A nanobody against a Stenotrophomonas tetratricopeptide repeat protein

An arginine stands on one helix of the target, its positive charge right beside a patch of leucine, valine and phenylalanine. The target is a tetratricopeptide repeat protein from Stenotrophomonas, and the binder is a 123-residue nanobody that meets it on an almost wholly helical surface. All structures and binding effects here are model predictions, so experiments might show something different.

Target sequence: MDIRSAKLLLESGDLDGARKQLLEIVERDPSSERAWLLLVGLGFRTNDANLSLQALRQLEKIRPRDAFVVSGLVDCLIQLERYGEAKEVIRAFSDAAVPGTPAHDTVLQEHRRALQFINDRLEAAGKSSGSP

Starting binder: EVQLVESGGGLVQPGGSLRLSCAASGFTFLPNIYIGWVRRAPGKGEELVARILLIDGVTYYADSVKGRFTISADISKNTAYLQMNSLRVEDTAVYYCAREAYSYGLGRTLRIWGQGTLVTVSS

Backbone model:
């Protein structure tokens, strides 16, 4: 129920207990940025990109175009091999970005690497499935 | 392209304090990164001392340092810290800053373990 209690459970390694409490918190208060952030981390810890993605989508509603949230979205979508969606997130962020902030510049640089990775994966798949 | 540079080590008496810094370059602090501190003492193997997951600020500490050491990060400075209080002779070690990668699909994340910073706790 309490954010502090959920964080202590995470720190002690009680991931199932933390999951239960965090889900109850966000059901009661969907605007809780702290609870959604803890759910993102829980998903990373348990290698559950779908959980992290769901939490990041909620954070996106609270902090639209936030560089930190956008980077997490792209990472999760790439892990899930949802490349079309990852490209759309990258495009939308690039279209809305305000040049000159260190966080935005770093994410734009990461997005160039992410696009290269995605394009290389899509090219390899096309060659494997249909190349002469 | 990812670099981590440690600083802040030195000679200190038992009971003293030191603050280690770990400056990152080649990337900014983003949600899927653990930053941690590993130490190597003479005659002992590596020990994970502390780590923090940047998106949620959740920390881990080895039992040997719990309550005495605090890991933190300053995203605006691209720097992580290890505050070491109530130092003991057995804390003497080379301390390395380390990055654990959860780089989903971007290829292998380069681990940067710098050259380390020496902490000596001696009377």

Residues are numbered sequentially along each chain, without an antibody numbering scheme. In the binder's CDR2, D56 forms a salt bridge with that arginine, target R45, while L53, I55 and V58 lie against the surrounding surface. In CDR1, T28 meets target T106, L30 and P31 rest on target F68, and N32 hydrogen bonds to target D75. CDR3 sets Y104 against target F44 and Q79. We compare each variant with the reference, meaning the best design so far.

1. The V58Y variant looks like a step backward in predicted binding. The binder's valine fits among target K7, L10, E11 and R45, whereas tyrosine keeps only R45. The binder shifts, bringing its F27 onto target T106 and its R99 into a salt bridge with target E110, while its D56 leaves target L38. The ring is probably too large for the space that valine fills, and the new contacts do not compensate. The starting design remains the reference.

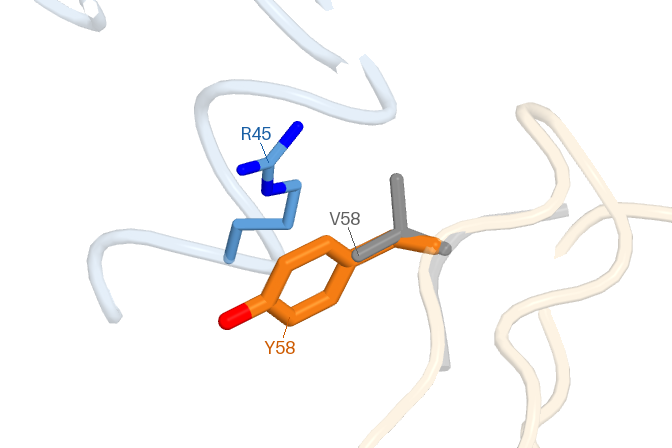
V58Y beside target R45, with the old binder laid onto the new pose; the old side chain is gray, the new one orange and the target's residues blue. The close-ups each come from a single predicted structure, whose polar contacts are dashed; the text goes by what most predictions agree on, which may be fewer bonds.

2. Carrying D56H and G105I, the modelled complex appears far less stable than the reference. Binder D56 lies against target L38 and pairs with R45, while binder G105 only grazes target I78. The variant cannot be placed reliably, so there are no new contacts to inspect. Losing the charge pair is a plausible cause, but the two swaps are not separated here. Neither is kept.

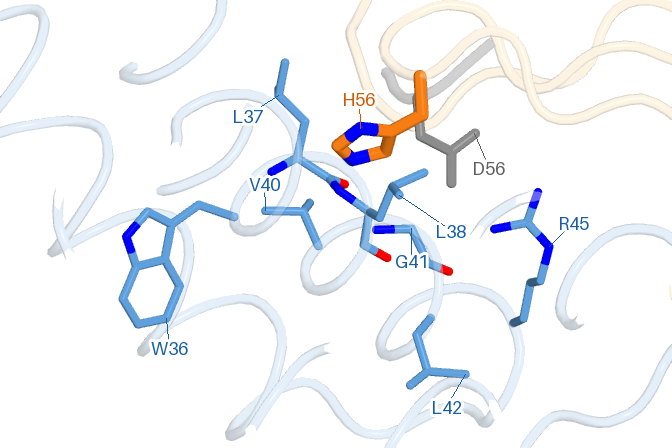
D56H near target L38, G41 and R45, with the variant laid onto the earlier design's pose.

3. As for D56S, the binder ends up with far worse predicted binding and no dependable position on the target. This time the CDR2 aspartate changes alone. Serine is small and polar, so crowding is an unlikely explanation. More likely, its short, neutral side chain cannot replace a carboxylate opposite target R45. We keep the aspartate.

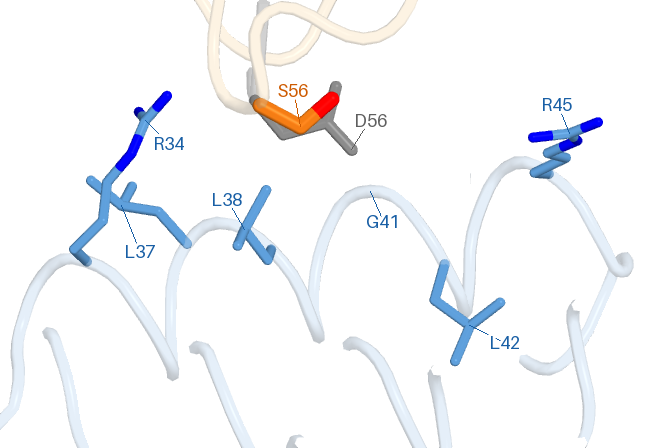
D56S among target R34, L37, L38 and R45.

4. The next swap is D56F, and predicted affinity for the target worsens sharply. A hydrophobic ring might seem a reasonable partner for target L38, which the aspartate also touches. However, phenylalanine adds bulk and cannot form a salt bridge with target R45, and no convincing bound arrangement emerges. Hydrophobic surface seems a poor substitute for charge here, and the reference stands.

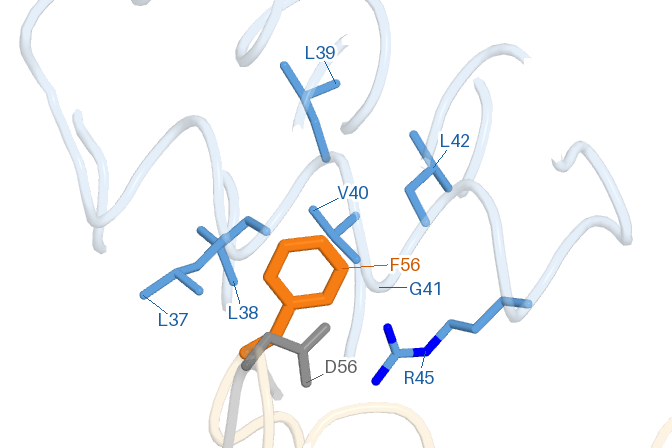
D56F near target L37, L38, L42 and R45, with the variant superimposed on the earlier design's pose.

5. Now take L54P with Y104W: this binder is predicted to bind much more weakly than the reference. Binder L54 has no consistent target partner, while Y104 lies on target F44 and Q79. After the swaps, the binder's placement is uncertain. Proline could distort CDR2 by restricting its backbone, or tryptophan could fit poorly where tyrosine sits. We cannot tell which matters, and both are dropped.

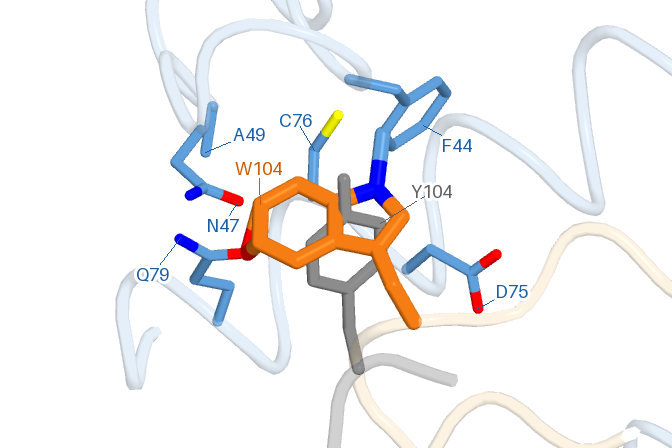
Y104W among target F44, N47, D75 and Q79.

6. What is modelled here is L53G with V58L, and the pair appears to impair binding. In the reference, binder L53 covers target G41 and R45, and binder V58 also leans on R45. The variant gives no trustworthy structure for comparison. Glycine removes one hydrophobic side chain and leucine lengthens the other, so either might upset the fit around the arginine. The reference is unchanged.

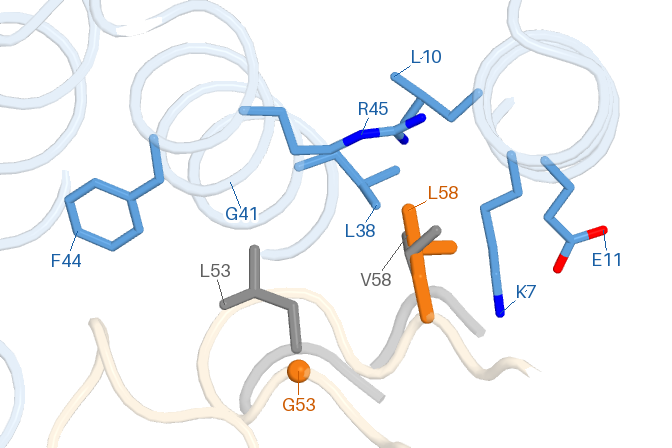
V58L and L53G with target K7, L10, E11, G41 and R45.

7. The variant with Y104K and G105A looks like an improvement in predicted binding. In CDR3, lysine keeps the tyrosine's contact with target Q79 but exchanges F44 for F117. Alanine has no lasting contact, where glycine brushed target I78. Lysine's flexible chain offers hydrocarbon surface, and its positive tip may suit nearby target E81, although neither swap can be credited alone. Both enter the reference.

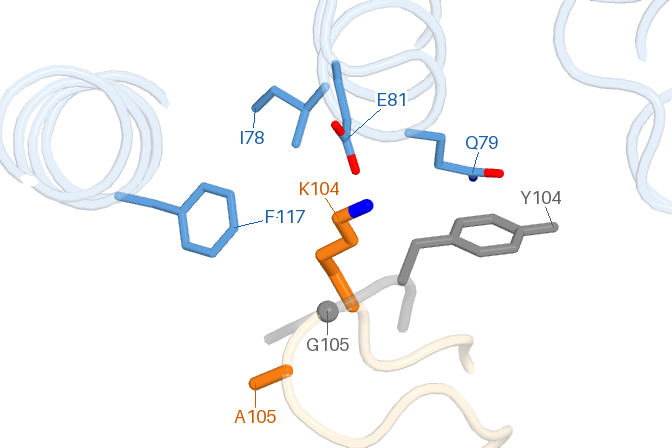
Y104K and G105A near target I78, Q79, E81 and F117, with the old binder laid onto the new pose.

8. With P31G and K104L, the computed complex appears less stable than the reference. Binder P31 rests on target F68 and S71, whereas glycine hardly reaches F68. Leucine at 104 gives up target F117 but meets F44, N47, A49 and Q79. The binder's backbone at 104 and 105 now hydrogen bonds to target D75, its N32 loses that partner, and its T28 gains target P102 and A103. New contacts alone do not ensure a better result: losing the proline ring or the lysine charge may outweigh them. Neither swap is kept.

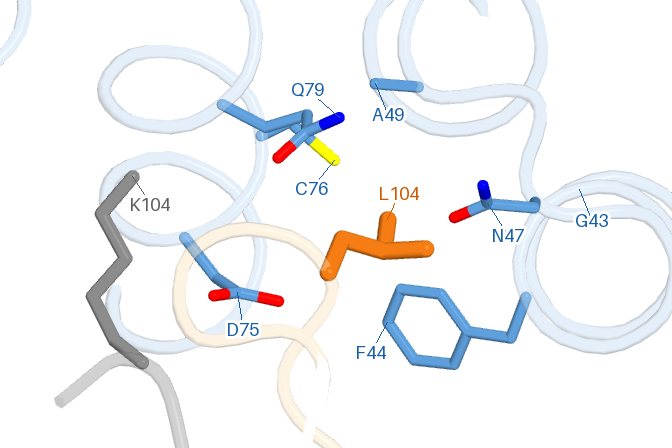
K104L near target F44, N47, A49, D75 and Q79, with the old binder laid onto the new pose.

9. As for F29D with L30F, the binder is expected to bind far worse. In the reference, binder F29 only skims target F68, and binder L30 lies against target E110. The variant has no reliable placement. A phenylalanine with so little target contact may be supporting CDR1 itself, a job aspartate would do badly. Extra bulk at 30 is another possibility. Both swaps are set aside.

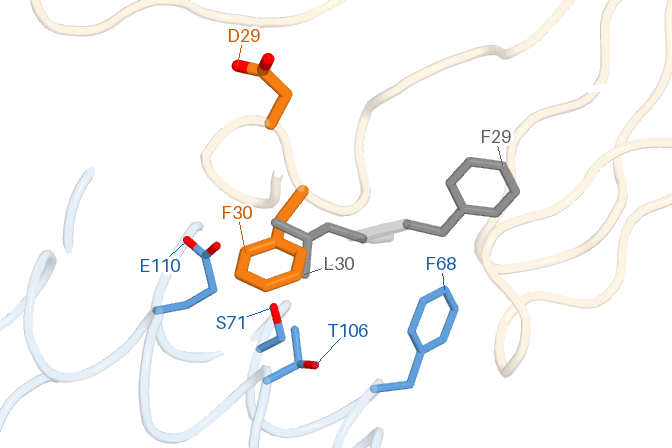
L30F and F29D near target F68, S71, T106 and E110, with the variant laid onto the earlier design's pose.

10. The swap is D56N, and predicted affinity falls steeply. In the current reference, binder D56 touches target L38, pairs with R45 and makes a backbone hydrogen bond to R34. Asparagine has nearly the same size and shape but is neutral, and the variant cannot be positioned with confidence. Together with the other swaps at 56, this points to negative charge as the property that matters. D56 stays.

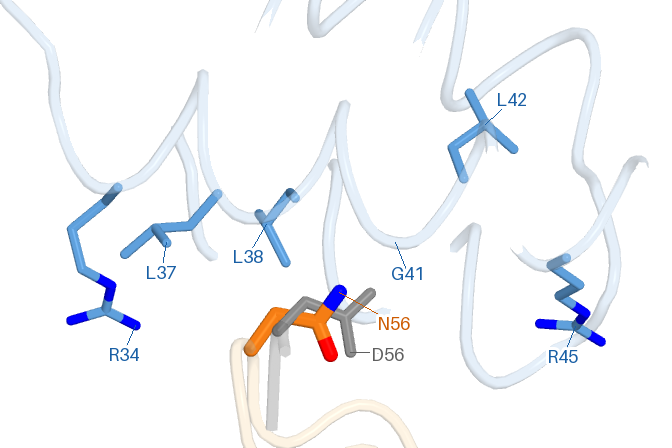
D56N among target R34, L38, G41 and R45.

11. Consider P31Y: this binder is computed to bind more weakly than the reference. Tyrosine keeps the proline's contact with target F68, loses S71 and reaches F44, G72 and D75. Those contacts do not explain the decline. Proline may hold CDR1 in a useful shape, which would also fit the result for the variant containing P31G. We retain P31.

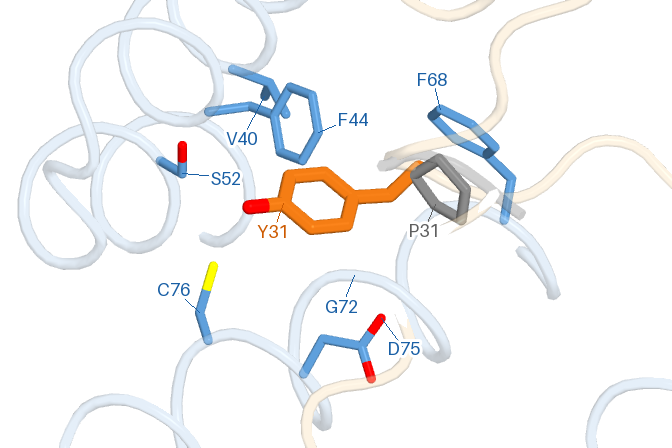
P31Y among target F44, F68, G72 and D75.

12. The modelled swap in this case is L30G, and it appears to enhance binding. Leucine lies against target E110, while glycine only brushes F68. Binder T28 now makes a backbone hydrogen bond to target E110, and binder P31 gains target G72, although the hydrogen bond from binder N32 to target D75 is lost. Removing a bulky hydrophobic group beside the glutamate probably lets CDR1 settle more closely and offer it a polar partner. L30G joins the reference.

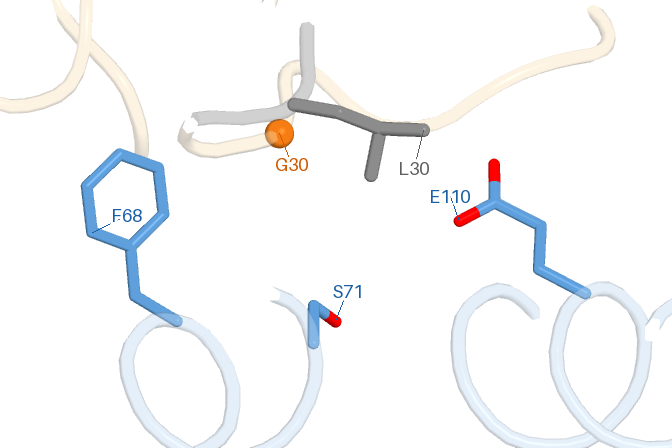
L30G with target F68, S71 and E110.

13. The variant with G30W and K104L looks like a setback in the predictions. Tryptophan puts a large side chain back against target E110, and binder P31 picks up target F44. Leucine at 104 finds no consistent partner, where lysine lightly touches target Q79 in this reference. Bulk at 30 would fit the lesson of L30G, but K104L also appears in an earlier unfavorable pair, so either may contribute. We keep G30 and K104.

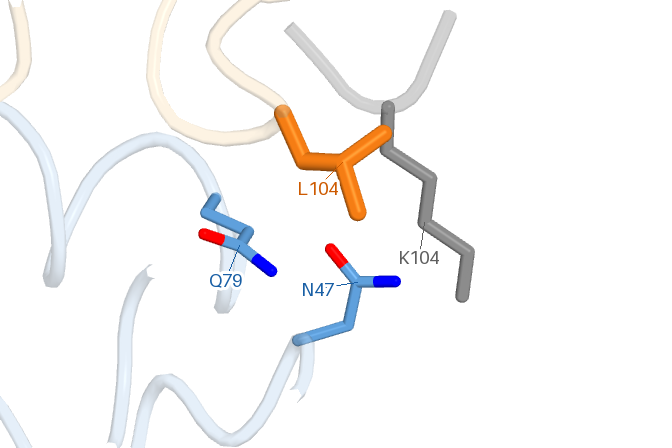
K104L beside target N47 and Q79.

14. Carrying G26W and V58Y, the complex is predicted to be far less stable than the reference. Binder G26 just reaches target R113, and binder V58 still sits among target K7, L10, E11 and R45. The variant's bound position is too uncertain to give contacts. V58Y is unfavorable alone in the starting design, and replacing a flexible glycine with tryptophan may add to the damage, though G26W is not tested separately. Neither is carried forward.

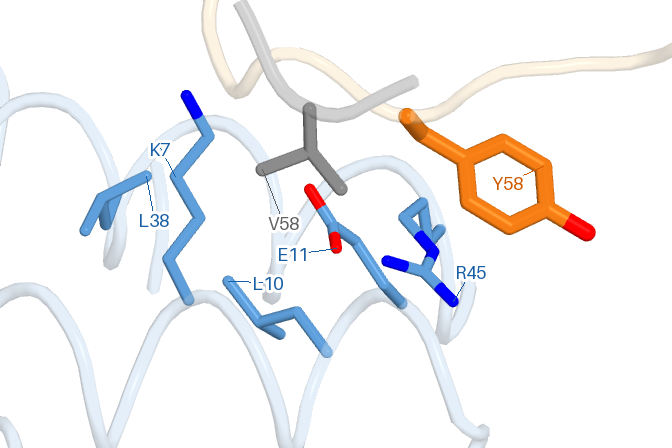
V58Y among target K7, L10, E11, L38 and R45.

15. As for I55V with G57A, the binder ends up with better predicted binding. Valine keeps the isoleucine's contacts with target V40, F44 and F68 and lets go of L37. Alanine, like glycine before it, only grazes target K7. Meanwhile, binder L54 comes to rest on target F68. A shorter side chain at 55 or a stiffer backbone at 57 may seat CDR2 better, but the credit belongs to the pair. Both enter the reference.

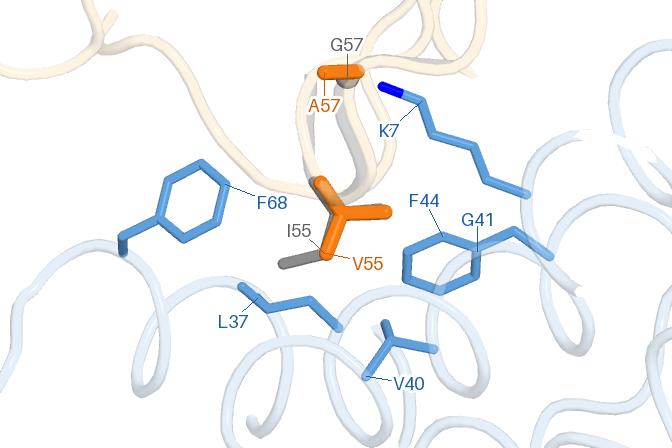
I55V and G57A with target K7, L37, V40, F44 and F68.

The best design overall is variant 15, which carries L30G, I55V, G57A, Y104K and G105A. Its predicted binding is far better than that of the starting design, and its interface is modelled with confidence.

Final binder: EVQLVESGGGLVQPGGSLRLSCAASGFTFGPNIYIGWVRRAPGKGEELVARILLVDAVTYYADSVKGRFTISADISKNTAYLQMNSLRVEDTAVYYCAREAYSKALGRTLRIWGQGTLVTVSS

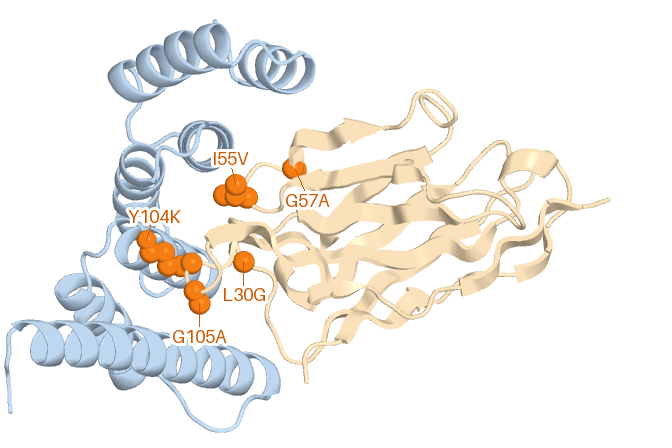
The whole final complex, with the target pale blue, the binder pale orange and the side chains that differ from the start as orange spheres.

What does this target want from a binder? Most clearly, the predictions favor aspartate at binder position 56, opposite target R45. Around that salt bridge they favor aliphatic side chains of modest size in CDR2: L53 over target G41 and R45, L54 on target F68, V55 on target V40, F44 and F68, and V58 among target K7, L10, E11 and R45.

In CDR1, they favor glycine at 30 and proline at 31, with the proline against target F68, S71 and G72 and binder T28 hydrogen bonding to target E110. Binder N32 on target F44 and framework I75 on target F68 add to the interface. In CDR3, K104 and A105 are favored as a pair. In the final model both touch target F117, and the lysine also lies along target I78 and forms a salt bridge with E81.

The predictions argue against removing the charge at binder position 56 and against tyrosine at 31 or 58. They also suggest avoiding bulk at 30 and, less certainly because it is only tried alongside other swaps, leucine at 104.